Q: The target is an XRE family transcriptional regulator from Eubacteriales, possibly only one domain of it.
Target sequence: MIVYDKLWATLRNRGISQYKLIKEYQISTGQLDRLRKNGNVSTYTLNQLCEILECDLSDIAEYHRTPPPSSNAAGRRSPVKSLKKNTP
The starting binder is a small protein of three long helices, a shorter fourth and a loop at its end.
Starting binder sequence: SDSEYKKILKILLEAVKRIKRFFDKKGASKKLKDAVNEAIRLIERYINDSKDYAKAAKKGEEVFDEFMDFVLDHFSKDLTDELLKVLEQ

Predicted complex (target, then binder):
């Protein structure tokens, strides 16, 4: 499973917020949501992030042979559970 | 100059206040309402009480960025897109 946990630390280290990614660098809000959820993101977006952060792919993404158990749990560790309730 | 940095802080404050009005119209959670009010309080303090406005403006940008990350973590894509349109006006 590919995870993007390193991305958030790299952004903090560079002083770049998610809002700046959207407004200054025009990163898609949909792709950013997928990054937070370790979902299916485009390689185009990964290329943009490496250019913005002046880093290699290994600084933003990582392969885990065994998925983290909490990433799929229904409990507290699944922040998208509000989406399952679908309260618009 | 101090006036330019103070202007940055006032722009940030206005943006956060627009988000508060958006929350009031849409019915935001208590957590989101508390976060927006705290961001307003901090930025107002930086405007009113700072002796180094360059440092204050940097802190205000950090508060705004942290607040926006919190909001984006709690918003759906559709609500995020709607909020961003409000901030563009």
């Amino acid at each position: 499973m590919i995870v993007y946990d390193k991305l958030w630390a790299t952004l903090r280290n560079r002083g770049i917020s998610q809002y700046k990614l959207i407004k200054e660098y025009q990163i898609s809000t949909g792709q950013l949501d997928r990054l937070r959820k370790n979902g299916n993101v485009s390689t185009y977006t990964l290329n943009q992030l490496c250019e913005i952060l002046e880093c290699d792919l290994s600084d933003i993404a990582e392969y885990h042979r065994t998925p983290p158990p909490s990433s799929n749990a229904a409990g507290r560790r699944s922040p998208v559970k509000s989406l399952k309730k679908n309260t618009p | 100059s101090d006036s330019e940095y103070k202007k940055i802080l006032k722009i940030l404050l206005e943006a956060v206040k627009r988000i508060k009005r958006f929350f009031d119209k849409k019915g935001a959670s208590k957590k989101l309402k508390d976060a927006v009010n705290e961001a307003i309080r901090l930025i107002e303090r930086y405007i009113n009480d700072s002796k180094d406005y360059a440092k204050a403006a940097k802190k205000g940008e950090e508060v705004f960025d942290e607040f926006m990350d919190f909001v984006l973590d709690h918003f759906s894509k559709d609500l995020t897109d709607e909020l961003l349109k409000v901030l563009e006006q």
The structures and binding effects discussed here are all computed; they may be plausible, but nothing has been measured. Round one is L32F/D65E/L79E, with L32 in helix 2, D65 in helix 3 and L79 in helix 4. Answer with up, down or flat: how does it affect binding?

A: Up, by prediction, so L32F/D65E/L79E becomes the incumbent. Only position 65 touches the target directly. D65 packs on the target's S17 and forms a salt bridge with its K20; E65 instead hydrogen-bonds to S17. Nearby, the binder's L72 now also packs on the target's I22, while T80 loses its packing on T29. Glutamate keeps the acid but is longer, which may explain the new partner. The gain can't be assigned to any one replacement.

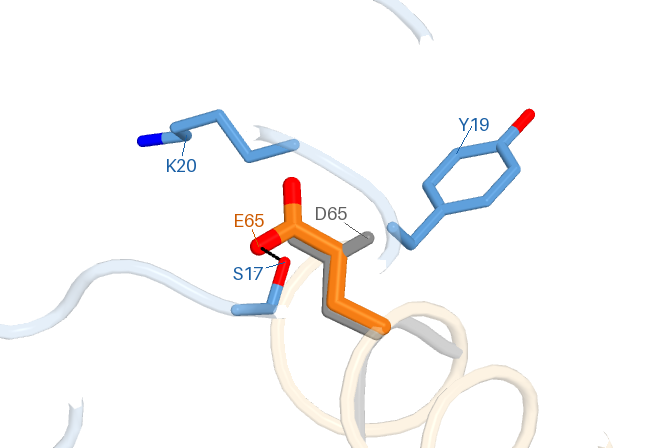
Close-up of D65E, with the old side chain gray, the new one orange, and the target's S17, Y19 and K20 blue. These views use one predicted model apiece and draw its polar contacts as dashes; a bond that most other predictions lack is treated as absent in the text.

Q: Tighter or looser binding after A35W/E66L/H74Q? A35 is in helix 2, the other two in helix 3.

A: Much looser, by prediction, and the incumbent stays. In it, E66 packs on the target's V80 and hydrogen-bonds to S82, while A35 and H74 have no steady target contact. With the replacements, the model can't settle on a way for the binder to dock. Leucine can't make E66's hydrogen bond, which may contribute, but the bulky W35 or Q74 could matter as much.

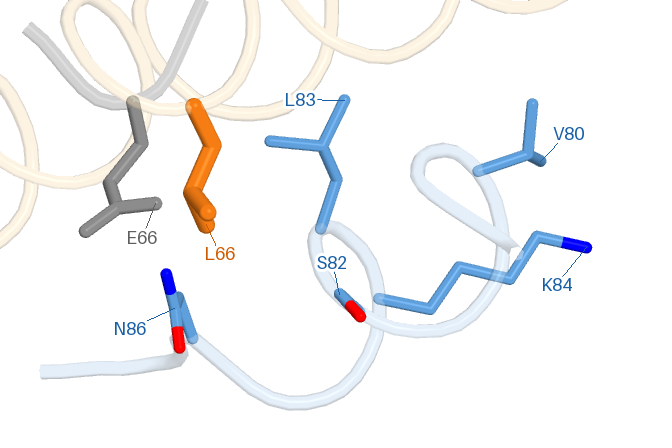
Close-up of E66L, with the target's V80, S82, L83, K84 and N86 drawn.

Q: Would E38D/L72A/D73G hurt how this binder sticks to the target? E38 is in helix 2, L72 and D73 side by side in helix 3.

A: Yes, it's predicted to hurt badly, and the incumbent stays. L72 packs on the target's Q18 and I22, and D73 hydrogen-bonds to Q18 and forms a salt bridge with R77. E38 has no steady contact. No trustworthy docked arrangement comes out for the variant. Alanine offers far less greasy surface than leucine, and glycine has no side chain to bond with, so either could be costly; the round doesn't separate them.

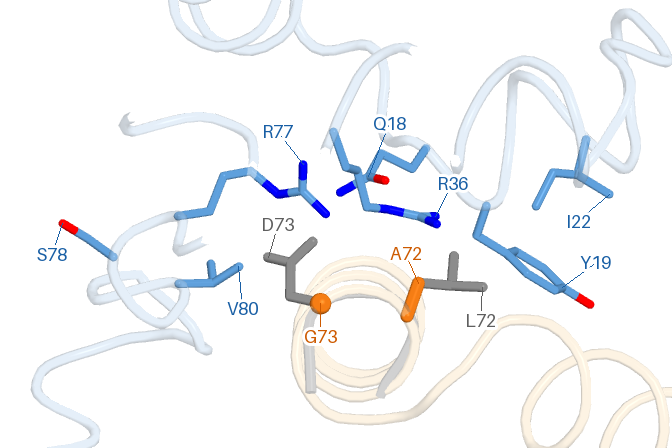
Close-up of L72A and D73G, laid onto the earlier design's pose, with the target's Q18, Y19, I22, R36, R77, S78 and V80 drawn.

Q: What would you expect if E65V/E66V/F70V were applied to the binder and then tested against the target? All three sit in helix 3.

A: Expect much weaker binding, likely; the incumbent is unchanged. There, E65 hydrogen-bonds to the target's S17, E66 to S82, and F70 packs on P79. The variant's predicted position is too uncertain to read contacts from. Valine can't replace either glutamate's hydrogen bond, and it is smaller than phenylalanine. Any of these losses might matter, and the round can't rank them.

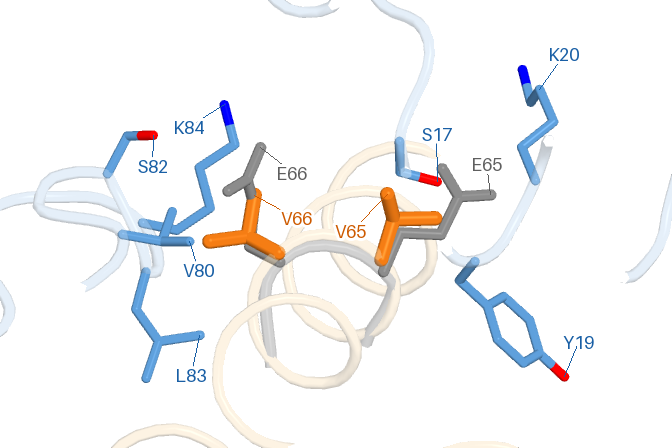
Close-up of E65V and E66V, laid onto the earlier design's pose, with the target's S17, Y19, K20, V80, S82, L83 and K84 drawn.

Q: Answer with up, down or flat: how does D73Q/E88M affect binding? D73 is in helix 3, E88 in the loop at the binder's end.

A: Down, and steeply, by prediction; the incumbent holds. D73 hydrogen-bonds to the target's Q18 and pairs with R77, and E88 forms a salt bridge with K23. After the double replacement, the docked position is left unresolved. Uncharged methionine can't pair with the lysine, which probably costs something, but the share owed to Q73 is unknown.

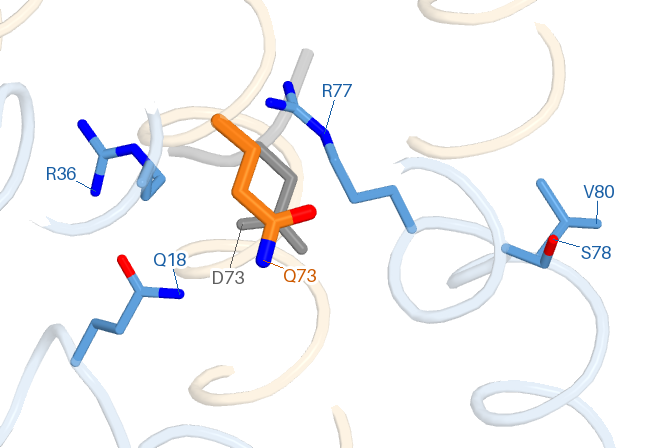
Close-up of D73Q, with the target's Q18, R36, R77, S78 and V80 drawn.

Q: Tighter or looser binding after K7R/E66D/H74N? K7 is in helix 1, the other two in helix 3.

A: Looser, by prediction, so the incumbent stays. This time a pose can be read, though it has shifted. D66 loses E66's contacts with the target's V80 and S82, and the binder's K77 no longer packs on D33. In exchange, E65 packs on S17 and D73 pairs with R36. Aspartate keeps the charge but is shorter, so reach may be the problem at 66. R7 and N74, like the residues they replace, have no steady contact.

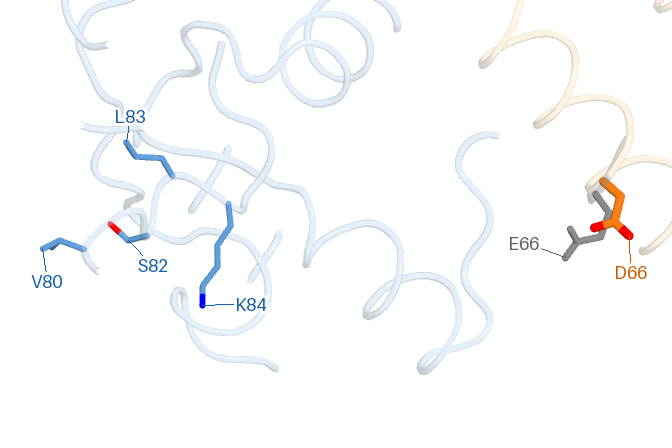
Close-up of E66D, with the target's V80, S82, L83 and K84 drawn.

Q: Would E66Q/E88K hurt how this binder sticks to the target?

A: Yes, it's predicted to hurt, and the incumbent remains. Q66 loses the contacts with the target's V80 and S82, and K88 loses the salt bridge with K23. The pose shifts, and the binder's K77 stops packing on D33. Placing a lysine opposite a lysine sets like charges against each other, a likely part of the cost. Glutamine is about as long as glutamate but uncharged, so length alone doesn't preserve the contacts at 66 here.

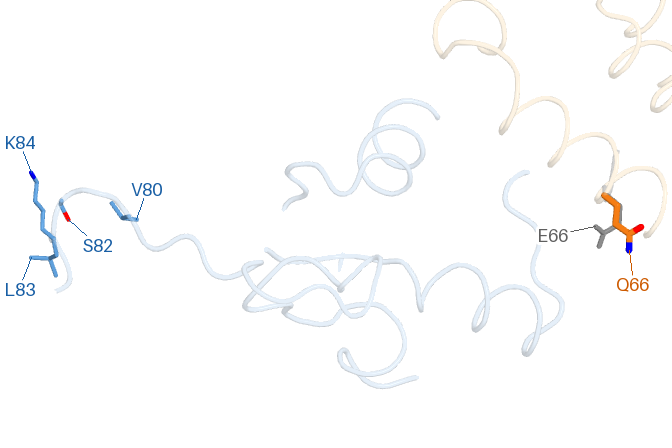
Close-up of E66Q, with the target's V80, S82, L83 and K84 drawn.

Q: What would you expect if A35V/E65D/L72F were applied to the binder and then tested against the target?

A: Expect much weaker binding, probably, with the incumbent kept. The contacts alone wouldn't suggest it. D65 keeps the hydrogen bond to the target's S17 and adds a salt bridge with K20, F72 packs on Y19 as well as Q18 and I22, and V35 lightly grazes L83. On the other side, the pose shifts and D69 loses its packing on Q18 and its hydrogen bond to Y19's backbone. Phenylalanine's extra bulk may disturb that neighborhood, but this is only a guess.

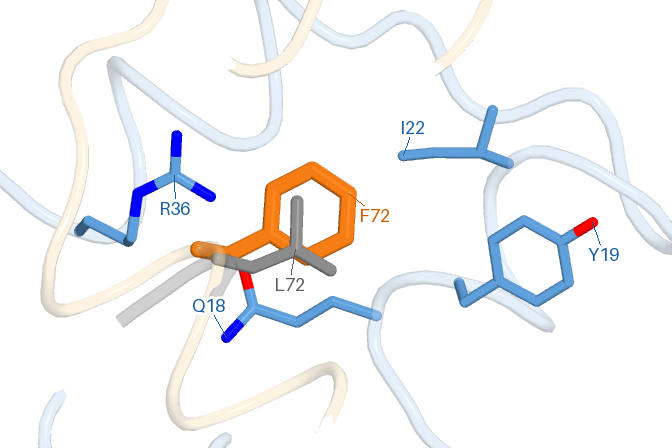
Close-up of L72F, with the target's Q18, Y19, I22 and R36 drawn.

Q: Answer with up, down or flat: how does L72V/L84E affect binding? L84 is in helix 4.

A: Down, by a wide margin, in the prediction; the incumbent stays. L72 packs on the target's Q18 and I22, and L84 on Y19 and I22, so both replacements strike the same greasy patch. The variant gets no dependable pose. A charged glutamate is a poor match for I22, and valine is smaller than leucine. The first looks like the harsher change, though the two weren't tried apart.

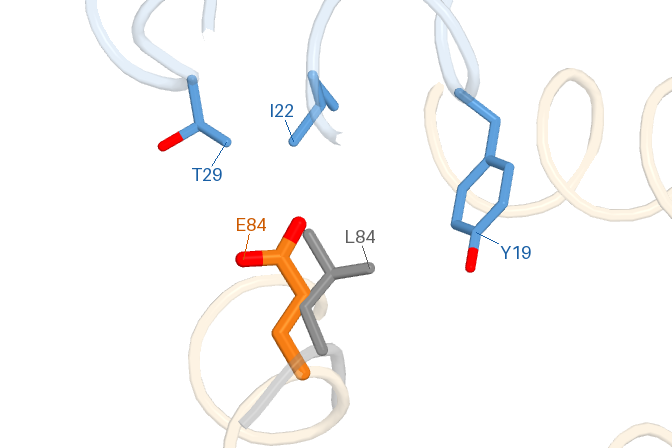
Close-up of L84E, laid onto the earlier design's pose, with the target's Y19, I22 and T29 drawn.

Q: Tighter or looser binding after E62D/D81E/E88D? E62 is in helix 3, D81 in helix 4 and E88 in the loop.

A: Far looser, by prediction, and the incumbent is kept. D81 hydrogen-bonds to the target's T29 and E88 pairs with K23, while E62 has no steady contact. The model loses track of where the variant docks. Every replacement keeps its negative charge and changes only length, so charge alone evidently isn't enough, but which change matters is unclear.

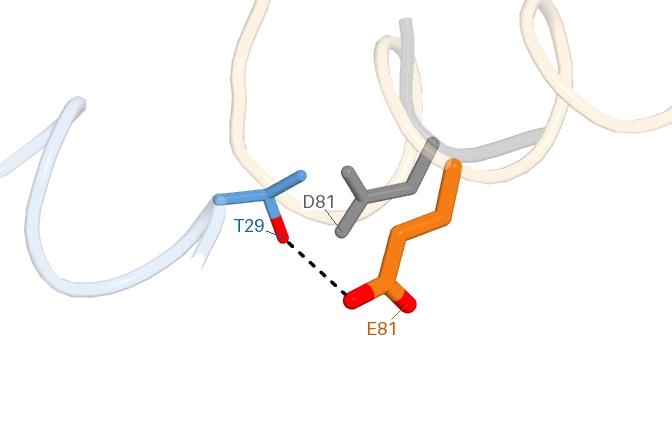
Close-up of D81E, with the target's T29 drawn.

Q: Would H74N/E88D hurt how this binder sticks to the target?

A: No, it should help, actually, and H74N/E88D becomes the incumbent. D88 keeps the salt bridge with the target's K23, as its retained charge would allow. The pose shifts, and E65 now packs on S17 besides hydrogen-bonding to it. N74 still has no steady contact, so the source of the gain is open. Since E88D was also in the failed E62D/D81E/E88D round, D88 alone is unlikely to explain that failure.

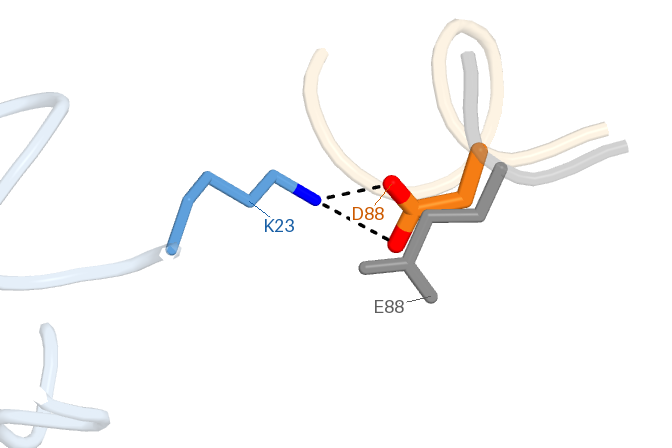
Close-up of E88D, with the target's K23 drawn.

Q: What would you expect if E66H were applied to the binder and then tested against the target?

A: Expect much weaker binding, likely; the incumbent stands. This is a lone replacement, so the predicted loss belongs to position 66. Yet in the current incumbent E66 no longer has a steady target contact, and H66 yields no reliable pose to compare. The contacts therefore don't explain the size of the drop.

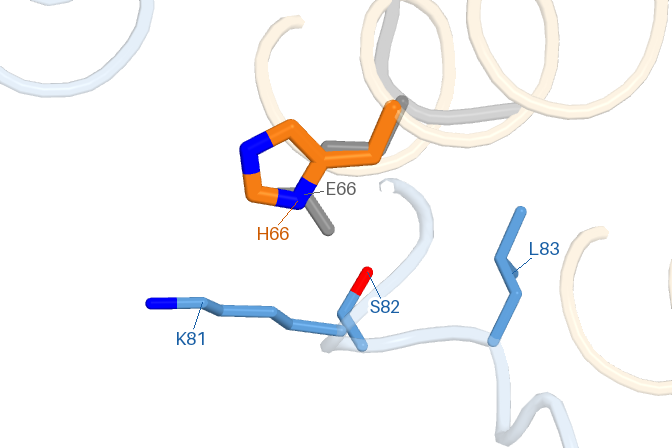
Close-up of E66H, laid onto the earlier design's pose, with the target's K81, S82 and L83 drawn.

Q: Answer with up, down or flat: how does E65Y/K77D affect binding? E65 is in helix 3, K77 at the start of helix 4.

A: Down, sharply, by prediction, so the incumbent stays. E65 packs on and hydrogen-bonds to the target's S17, and K77 packs on G30 and D33. The variant's docking can't be pinned down. D77 would bring an acid close to the target's own acid, D33, and that repulsion is a plausible cost. Tyrosine, bulky and uncharged, may add its own.

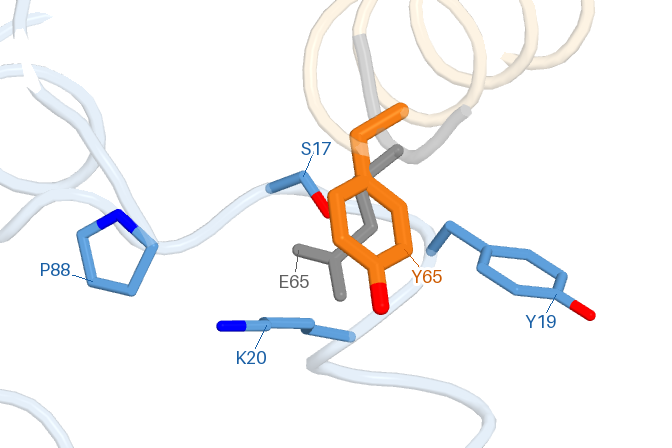
Close-up of E65Y, with the target's S17, Y19, K20 and P88 drawn.

Q: Tighter or looser binding after K77V?

A: Tighter, by prediction, and K77V becomes the incumbent. With nothing else replaced, the gain belongs to this position. K77 packs on the target's G30 and D33; V77 keeps both and adds T29. The pose shifts, and the binder's D81 now packs on T29 too. A compact, greasy side chain probably suits this spot better than a long charged one.

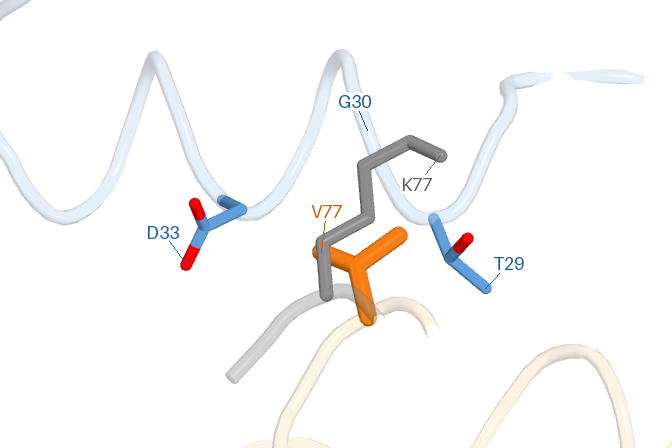
Close-up of K77V, with the target's T29, G30 and D33 drawn.

Q: Would A35S/D73P/D88L hurt how this binder sticks to the target?

A: Yes, it's predicted to hurt severely, and the incumbent stays. D73 hydrogen-bonds to the target's Q18 and pairs with R36, and D88 pairs with K23; A35 touches nothing steadily. The variant has no convincing docked form. Proline tends to break helices, and leucine can't form a salt bridge, so both are suspects, and neither is isolated.

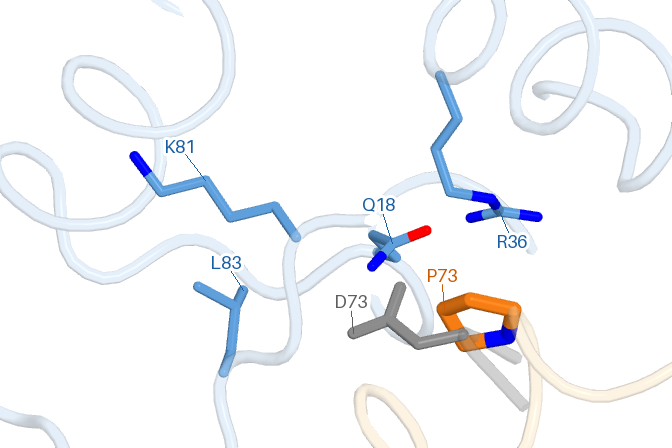
Close-up of D73P, laid onto the earlier design's pose, with the target's Q18, R36, K81 and L83 drawn.

Q: What would you expect if I19T/D73N/L87I were applied to the binder and then tested against the target? I19 is in helix 1, D73 in helix 3 and L87 in helix 4.

A: Expect stronger binding, probably, and I19T/D73N/L87I becomes the incumbent. N73 keeps the hydrogen bond to the target's Q18 but, being uncharged, gives up the salt bridge with R36. That pairing seems dispensable here. Positions 19 and 87 have no steady contact before or after, and the pose shifts, so the contacts don't show where the gain comes from.

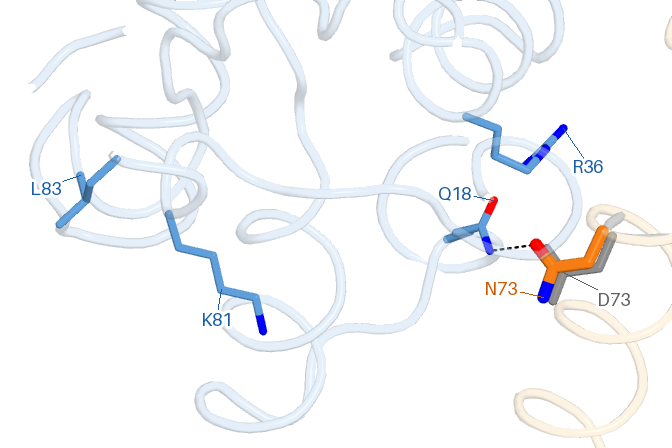
Close-up of D73N, with the target's Q18, R36, K81 and L83 drawn.

Q: Answer with up, down or flat: how does D69E/N73E affect binding? Both are in helix 3.

A: Down, heavily, by prediction; the incumbent stays. D69 packs on the target's S17 and Q18 and hydrogen-bonds to the backbone of Q18 and Y19. E69 keeps only a hydrogen bond to Q18. E73 loses N73's bond to Q18 and just brushes R36, R76 and R77. A new hydrogen bond from D88 to Y19 doesn't make up for this. The longer glutamate may fit poorly where aspartate sat, though E73 shares the blame.

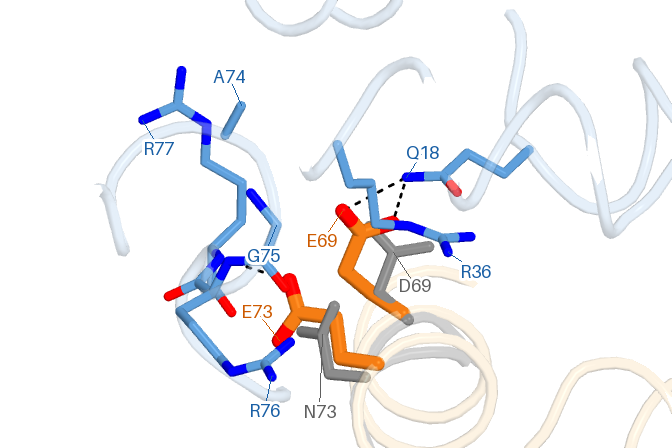
Close-up of D69E and N73E, with the old binder laid onto the new pose and the target's Q18, R36, A74, G75, R76 and R77 drawn.

Q: Tighter or looser binding after F67L/V86I? F67 is in helix 3, V86 in helix 4.

A: Neither, really: predicted binding is about the same, and the incumbent stays. F67 has no steady target contact, and L67 makes only a faint one with V80. Position 86 has none either way. Swapping one greasy side chain for another away from the main contacts would be expected to change little, although the pose does shift.

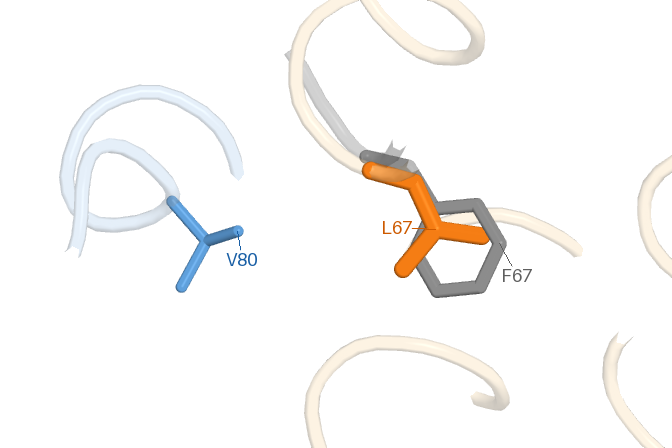
Close-up of F67L, with the old binder laid onto the new pose and the target's V80 drawn.

Q: Which design is best overall?

A: The one from the I19T/D73N/L87I round, which also carries every replacement accepted before it. It is predicted to bind far better than the start.
Final binder sequence: SDSEYKKILKILLEAVKRTKRFFDKKGASKKFKDAVNEAIRLIERYINDSKDYAKAAKKGEEVFEEFMDFVLNNFSVDETDELLKVIDQ

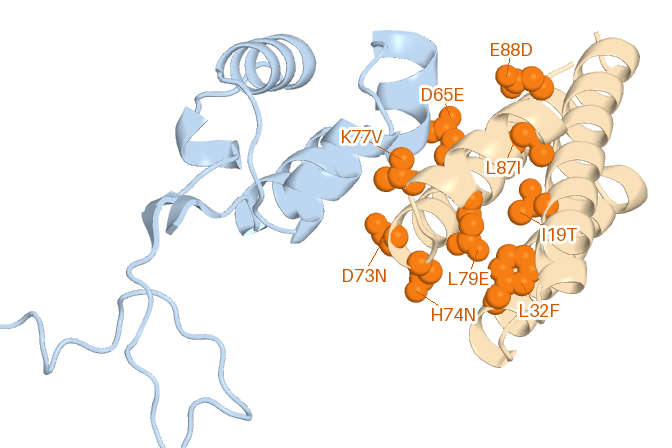
The whole final complex, with the target pale blue, the binder pale orange, and side chains that differ from the start shown as orange spheres.

Q: So what does this target want from a binder?

A: The predictions favor a greasy core ringed by well-placed polar groups. F64, M68, L72 and L84 cover the target's Y19, Q18 and I22. F64 and M68 were never varied. At 72, alanine, valine and phenylalanine all came in losing combinations, so leucine is the safer choice, and a charge at 84 looks risky.

Around that core, keep D69 for the backbone of Q18 and Y19, E65 for S17, and D81 for T29. The longer acid fared badly at 69 and 81, though never alone. At 73, asparagine is favored, while glycine, glutamine, proline and glutamate all sat in losing sets. At 88, use an acid to pair with K23; lysine, methionine and leucine all accompanied losses.

The clearest lessons come from single replacements: valine at 77 helps against T29, G30 and D33, and histidine at 66 hurts. Every other change at 66 also came with a loss, so keep that glutamate, even though its contacts don't fully say why. Leave A35 alone too, with less certainty, since its replacements appeared only in losing combinations.